User: The target is a bacterial plasmid stabilization protein, with this sequence: MAKPVRLRQLAAADLDDASEYYRREAGEQTALDFVDAVERGIKRLRRNPQVGSLRFAYELAIPDLRAWPLERFPDVVFYVITDEEIDVWRVLHTRRDVPATIESPEA

The starting binder is a nanobody, numbered sequentially rather than by an antibody scheme: QVQLVESGGGLVQPGGRLRLSCAASGFWSGIRSMQWYRQSPGTERELVAAIEIIVGDIDYGDSVKGRFTISRDNAKTTVYLEMNSLKPEDTATYYCSATRRGVRYWGRGTQVTVSS

Here is the predicted structure of the unmutated complex.
Amino acid sequence: MAKPVRLRQLAAADLDDASEYYRREAGEQTALDFVDAVERGIKRLRRNPQVGSLRFAYELAIPDLRAWPLERFPDVVFYVITDEEIDVWRVLHTRRDVPATIESPEA
Amino acid sequence: QVQLVESGGGLVQPGGRLRLSCAASGFWSGIRSMQWYRQSPGTERELVAAIEIIVGDIDYGDSVKGRFTISRDNAKTTVYLEMNSLKPEDTATYYCSATRRGVRYWGRGTQVTVSS
């Protein structure tokens, strides 16, 4: 049985910010396409959460942190797999939203 | 501003079916969840169905589970409520609701009446 996906508050805020960025810079349709890409990414992770790359885990000093790039957009879903859920921490644009450091969000 | 317009209500026989639609306008891309609520005179507004836009989670009120289905279109601007096996106790004003960045918006409602 597939694990549920949880969006932490910072991840939800990231999506709001990115969606508004794309709407403002490229129009409503592009923002809708971004939301669609996020939905498809989440479906992929639900089916096989192991697909995300661990390449950032060492660099960011966060063991088990996985990264999954969105289709058609330069945004990346950062998440951890727990016993109970697929825990989405952040959704970040790799060239604009650059903290090299990600911390576990409170909620 | 987000605006919500419901349609598809009407009078139907018990056992019948209806499909409600809710068209959202404005900044649809920022909407995180949409819901259907209903209210009969003298009662509190109750949740009928909810859909979370990003992770796709769906929830139903106990009294409609198995009979009603919430869905949305590919453009993500319209949410539907397919109502099957309708009963007289489903008679109510049905309201569409949407949540954007923590703020809840309501439509004006559409009347559903189930009677012989």

Where do they meet?

Expert: Mostly on the target's helices, between Leu15 and Arg46, with Val5 and Leu7 on a neighbouring strand. The site mixes hydrophobic side chains with acidic ones and arginines. Every structure and outcome here is computed, with effects judged from a predicted interface rather than measured.

User: The first trial is Phe27Glu, in the binder's CDR1, where the ring rests against target Arg23. How does it affect binding?

Expert: Predicted binding is greatly impaired, and the variant has no reliable placement. Glutamate could in principle pair with arginine, but a flat aromatic face seems to suit Arg23 better.

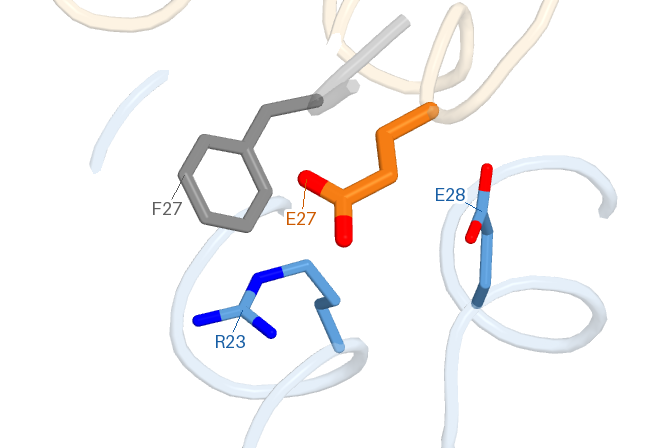
Phe27Glu near target Arg23 and Glu28, with the old side chain gray, the new one orange and target residues blue. In every panel, a dashed line is a polar contact in that particular model; the text follows the consensus of the predictions, so the two can differ.

User: Binder Ser29, also in CDR1, hydrogen-bonds through its backbone to target Ser19 and Glu28 and touches Ala31 and Leu32. Is Ser29Asn a stronger binder than the parent sequence?

Expert: No, it is predicted to be much weaker, with an uncertain pose. Asparagine is polar too, but may be too large where the backbone approaches so closely.

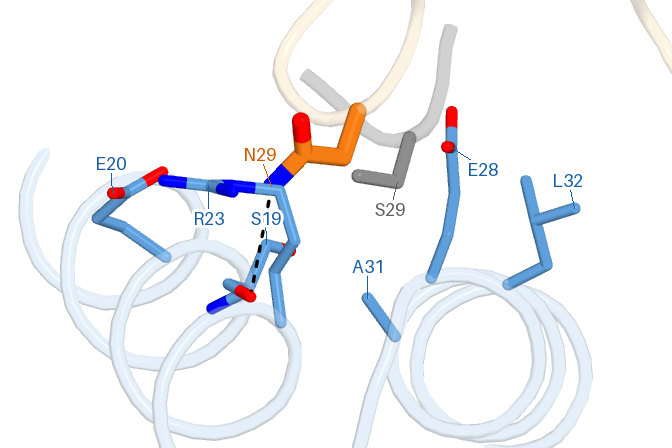
Ser29Asn among target Ser19, Glu28, Ala31 and Leu32.

User: Does binding survive Ser29Val intact, given that serine's contacts include the hydrophobic target residues Ala31 and Leu32?

Expert: No, it weakens in the prediction, though less than with asparagine. No dependable pose emerges. Valine may suit those neighbours chemically, but it adds a branch and lacks the hydroxyl.

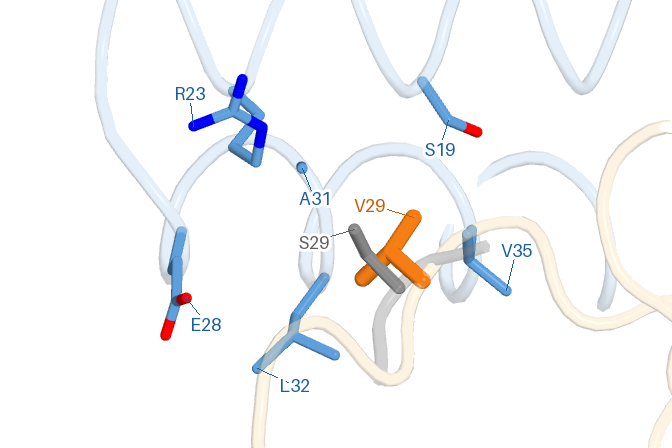
Ser29Val near target Glu28, Ala31 and Leu32.

User: Characterise the outcome of Phe27Gly, which removes the binder's ring from target Arg23.

Expert: Computed binding is impaired, and the placement is unclear. Glycine offers Arg23 no surface and may loosen the loop. Glutamate fares worse still, perhaps through repulsion from target Glu28.

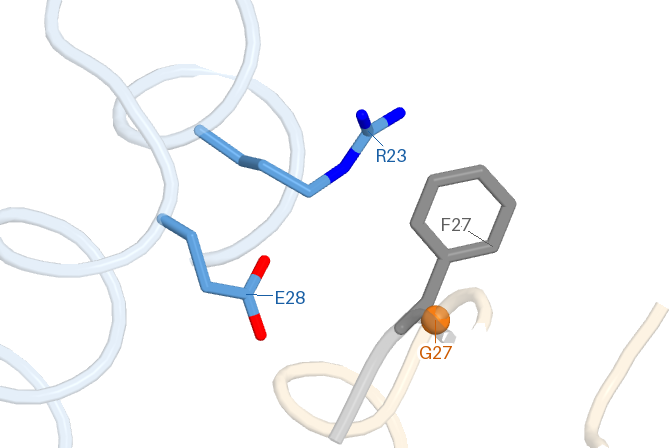
Phe27Gly near target Arg23 and Glu28.

User: Binder Arg32, in CDR1, lies against target Asp16. Is Arg32Pro stronger than the parent sequence?

Expert: No, it is modelled as weaker, without a trustworthy pose. Proline removes a long, positive side chain beside an acid and constrains the backbone, and either could matter.

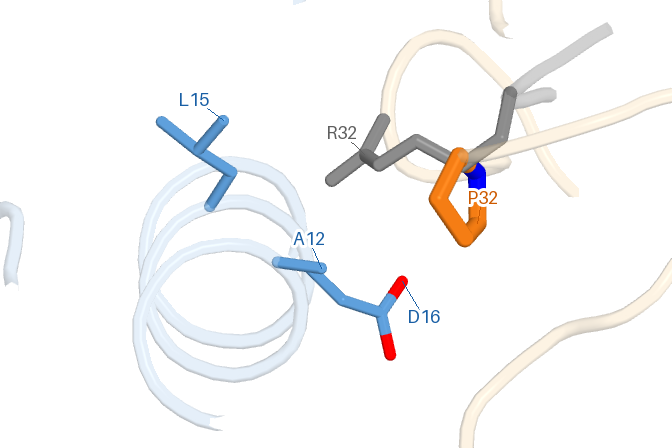
Arg32Pro near target Ala12, Leu15 and Asp16.

User: In CDR2, binder Ile54 nestles against target Leu7, Leu15 and Val38. Does binding survive Ile54Leu?

Expert: No, it is predicted to weaken sharply, and the pose becomes uncertain. Leucine is equally large and similarly hydrophobic, so the patch probably cares where the side chain branches.

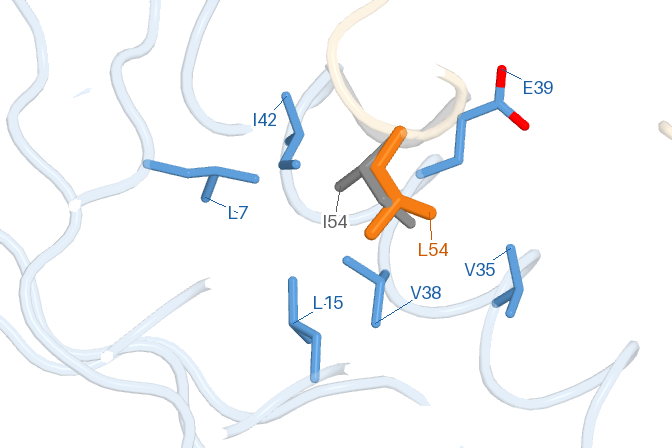
Ile54Leu among target Leu7, Leu15 and Val38.

User: What is the outcome of Ser29Lys, at the binder serine whose backbone bonds to target Ser19 and Glu28?

Expert: Predicted binding is severely impaired, with no convincing placement. A nearby acid does not guarantee a salt bridge. Asparagine, valine and lysine are all larger than serine, which suggests a cramped position.

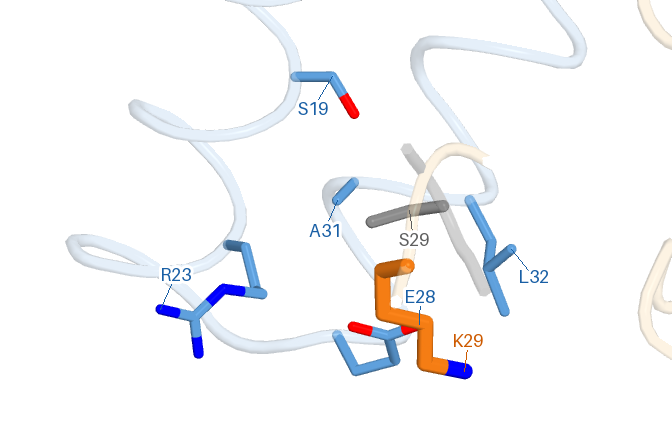
Ser29Lys, laid onto the parent sequence's pose, near target Ser19, Arg23 and Glu28.

User: Binder Gly30, in CDR1, only grazes target Asp16 and Ser19. Is Gly30Leu stronger than the parent sequence?

Expert: Yes, it is predicted to be stronger. Leucine settles against target Ser19, Glu20 and Arg23, probably covering surface that glycine leaves bare. Even charged residues have carbon stems that a hydrophobic side chain can lean on. Gly30Leu joins the parent sequence.

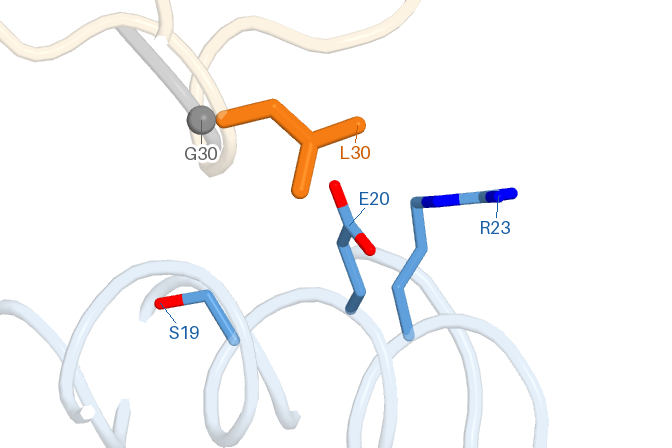
Gly30Leu beside target Ser19, Glu20 and Arg23.

User: Binder Trp28, in CDR1, leans on target Leu32 and bonds through its backbone to target Glu28. Does binding survive Trp28Thr intact?

Expert: No, computed binding drops steeply, and the complex cannot be placed reliably. Threonine is probably too small to cover Leu32 as the broad ring does.

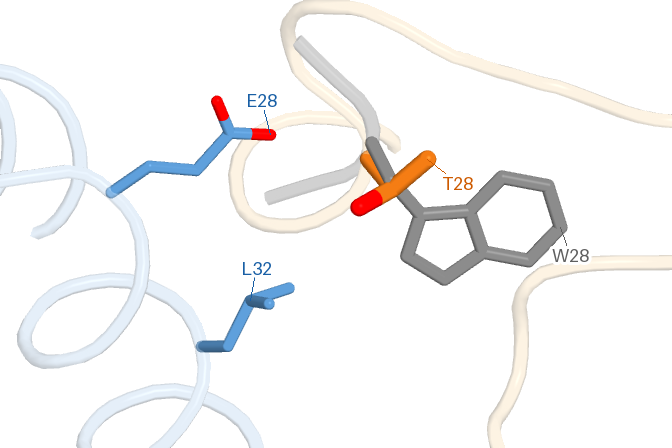
Trp28Thr near target Glu28 and Leu32.

User: Binder Val55, in CDR2, touches target Val5 and Leu7, and its backbone bonds to Arg46. Characterise the outcome of Val55Thr.

Expert: Predicted binding is greatly impaired, leaving the pose unresolved. Threonine has nearly the same shape but trades a methyl for a hydroxyl, which is likely costly to bury among hydrophobic residues.

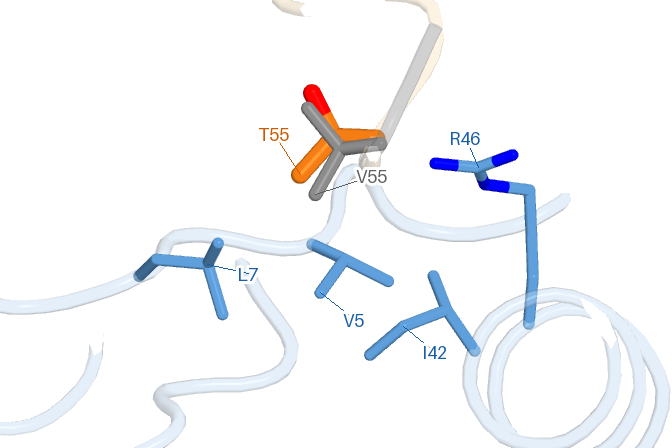
Val55Thr among target Val5, Leu7, Ile42 and Arg46.

User: Binder Arg104, in CDR3, has no lasting contact with the target. Is Arg104Thr stronger than the parent sequence?

Expert: No, it is expected to be far weaker. Threonine makes no steady contact either, but the interface shifts. Binder Asp57 gains a salt bridge to target Arg46 and binder Lys76 meets target Val35, while binder Trp28 and Ser29 lose their hydrogen bonds to target Glu28. That loss may account for the drop, though the contacts do not show how this change causes it.

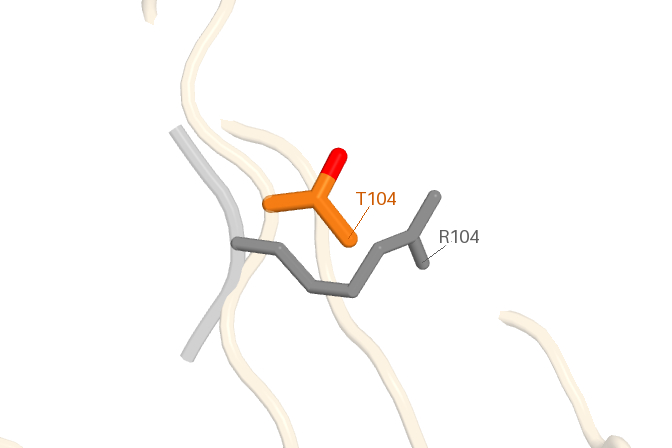
Arg104Thr, with no target residue close enough to draw.

User: Binder Arg100, also in CDR3, forms a salt bridge with target Glu20. Does binding survive Arg100Ile?

Expert: Yes, and it improves in the prediction. The salt bridge disappears and isoleucine finds no steady partner, so the contacts do not explain the gain. Exposed salt bridges often contribute little, which may be why this one is dispensable. The parent sequence now carries Gly30Leu and Arg100Ile.

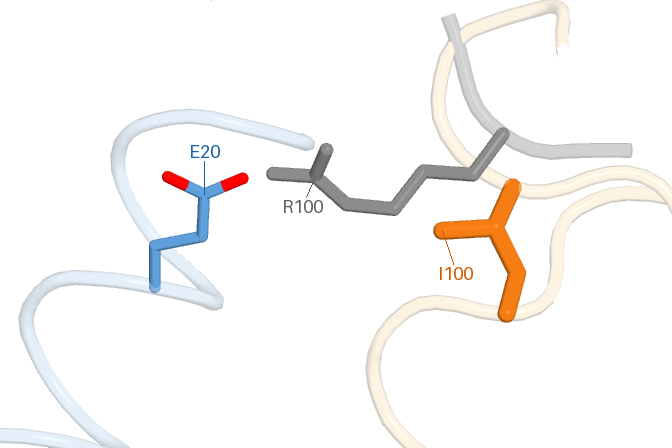
Arg100Ile near target Glu20.

User: On this parent sequence, what is the outcome of Trp28Thr, again replacing the binder residue that meets target Glu28 and Leu32?

Expert: Predicted binding is again greatly impaired. Threonine only brushes target Glu20 and Arg23. Binder Ser29 leaves target Glu28 and Ala31 and hydrogen-bonds to Glu20, while binder Leu30 reaches target Leu15. The loop appears to slide, suggesting that tryptophan holds it in register.

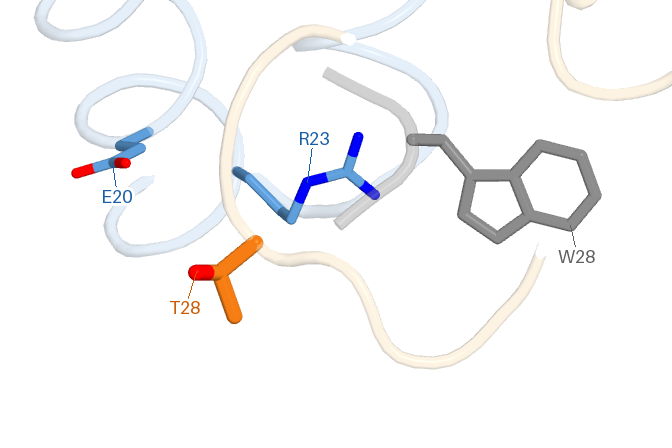
Trp28Thr near target Glu20 and Arg23, with the old binder laid onto the new pose.

User: Binder Ile54 now sits against target Leu7 and Leu15. Is Ile54Tyr stronger than the parent sequence?

Expert: No, it is computed to be weaker. Tyrosine keeps target Leu15 and reaches Val35 and Val38, but loses Leu7. Binder Ser29 gains a backbone bond to target Ser19, while binder Arg32 loses its hydrogen bonds to Ser19 and the Leu15 backbone. As with leucine, a different shape seems to disturb the fit.

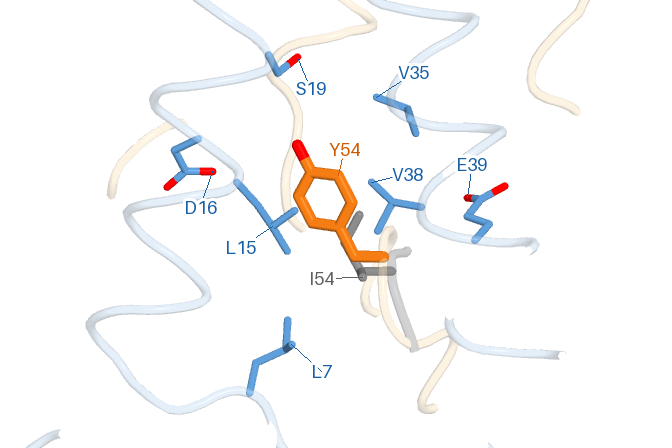
Ile54Tyr among target Leu7, Leu15, Val35 and Val38.

User: Binder Val103, in CDR3, makes no persistent target contact. Does binding survive Val103Thr intact?

Expert: Yes, predicted binding is about the same, and the parent sequence stays. Threonine also remains clear of the target. The swap that is so costly at binder Val55 is tolerated here, probably because the hydroxyl is not buried in the interface.

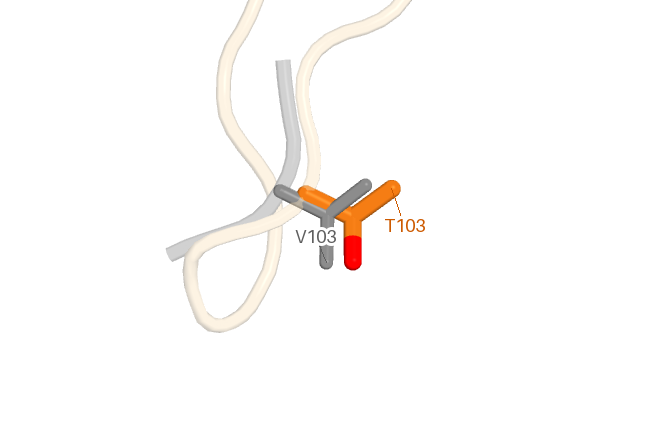
Val103Thr, with no target residue near enough to show.

User: Characterise the outcome of Glu52Lys, at a binder CDR2 position with no steady target contact.

Expert: Modelled binding is essentially unchanged, so the parent sequence is kept. Lysine finds no lasting partner either, which likely explains why reversing the charge matters so little.

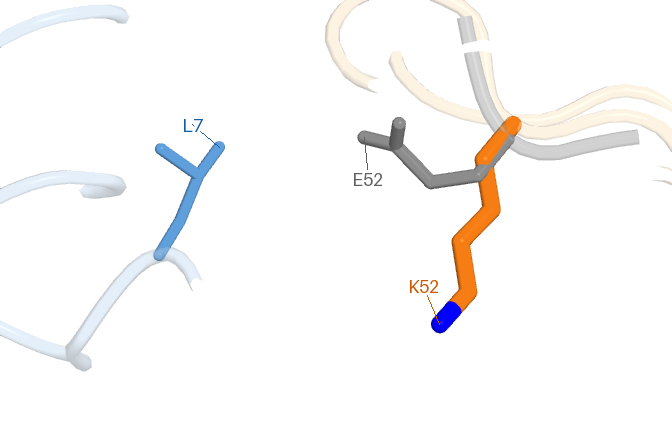
Glu52Lys near target Leu7.

User: Binder Arg32 now forms a salt bridge with target Asp16 and hydrogen-bonds to Ser19 and the Leu15 backbone. Is Arg32Asn stronger than the parent sequence?

Expert: No, it is predicted to be far weaker, with no settled pose. Asparagine can donate hydrogen bonds, but it is neutral and probably too short to span these partners.

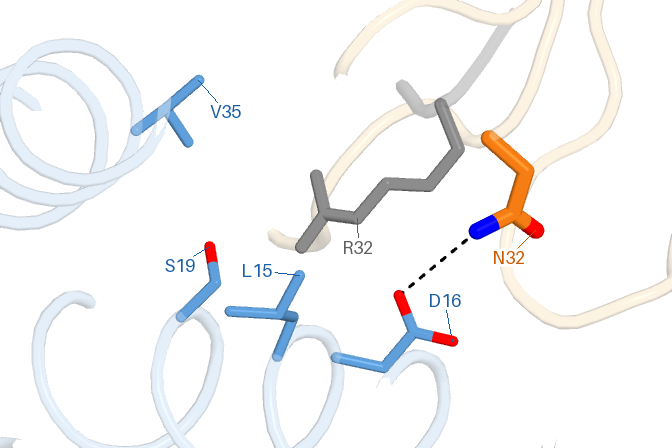
Arg32Asn near target Leu15, Asp16 and Ser19.

User: Does binding survive Arg32Lys, with lysine replacing the binder arginine that links target Leu15, Asp16 and Ser19?

Expert: No, it weakens greatly in the prediction. Lysine only skims target Ala12 and Asp16. Positive charge alone appears insufficient: arginine's flat guanidinium group can engage several partners in a geometry that lysine's amine cannot copy.

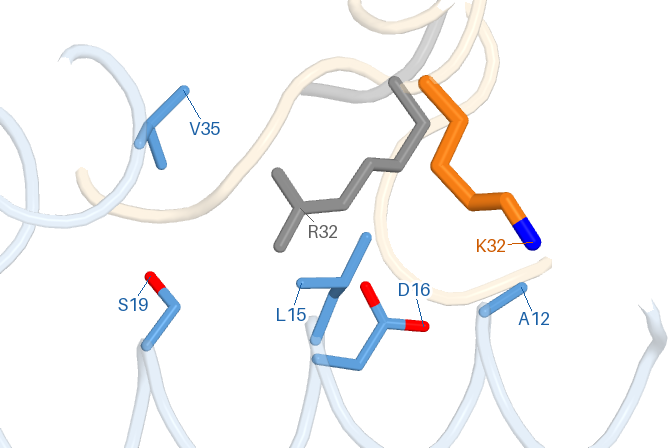
Arg32Lys near target Ala12, Leu15, Asp16 and Ser19.

User: What is the outcome of Arg32Ile, at that same binder position bonded to target Leu15, Asp16 and Ser19?

Expert: Computed binding is severely impaired, and the placement is unreliable. Isoleucine's side chain can form neither the salt bridge nor the hydrogen bonds. Every replacement tried here loses ground, consistent with a need for arginine's reach and bonding pattern.

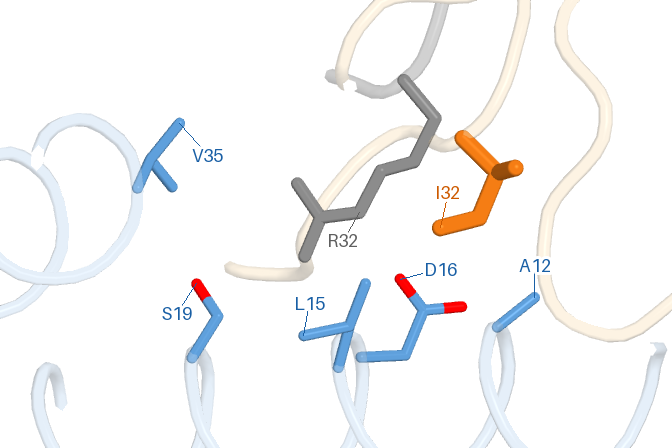
Arg32Ile near target Leu15, Asp16 and Ser19.

User: Which design is best overall?

Expert: The one carrying Gly30Leu and Arg100Ile. It is predicted to bind far better than the start, though its modelled interface is only moderately confident. Its sequence is: QVQLVESGGGLVQPGGRLRLSCAASGFWSLIRSMQWYRQSPGTERELVAAIEIIVGDIDYGDSVKGRFTISRDNAKTTVYLEMNSLKPEDTATYYCSATIRGVRYWGRGTQVTVSS

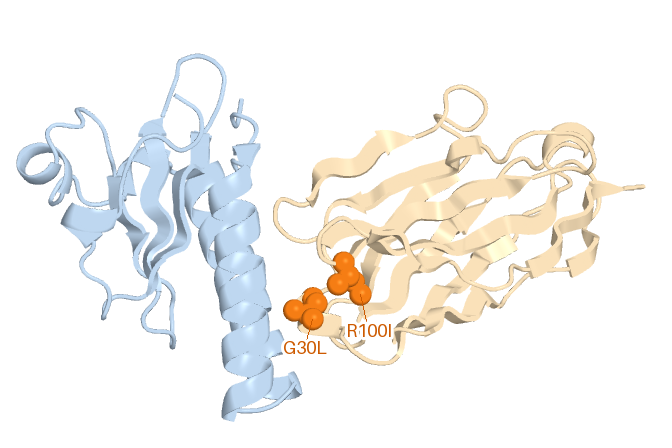
The whole final complex, with the target pale blue, the binder pale orange and the side chains of Gly30Leu and Arg100Ile as orange spheres.

User: What does this target want from a binder?

Expert: The predictions favor a closely fitted CDR1. That means binder Phe27's ring against target Arg23, bulky Trp28 over target Leu32, and a small Ser29 bonding to target Glu28. Leucine at binder position 30 covers target Ser19 and Glu20, and binder Arg32 ties together target Leu15, Asp16 and Ser19.

In CDR2, they favor hydrophobic side chains that branch next to the backbone: binder Ile54 against target Leu7 and Leu15, and binder Val55 against target Val5, Leu7 and Ile42. Binder Arg72 also forms a salt bridge with target Glu39, and binder Arg101 with target Asp17 and Glu20, though neither arginine is tested.

Binder position 100 does better with isoleucine than arginine, and positions 52 and 103 tolerate the changes tried. The predictions argue against enlarging Ser29, removing the CDR1 rings, replacing Arg32, reshaping Ile54 or making Val55 polar. They also warn against treating a residue as free just because it misses the target, as binder Arg104 shows.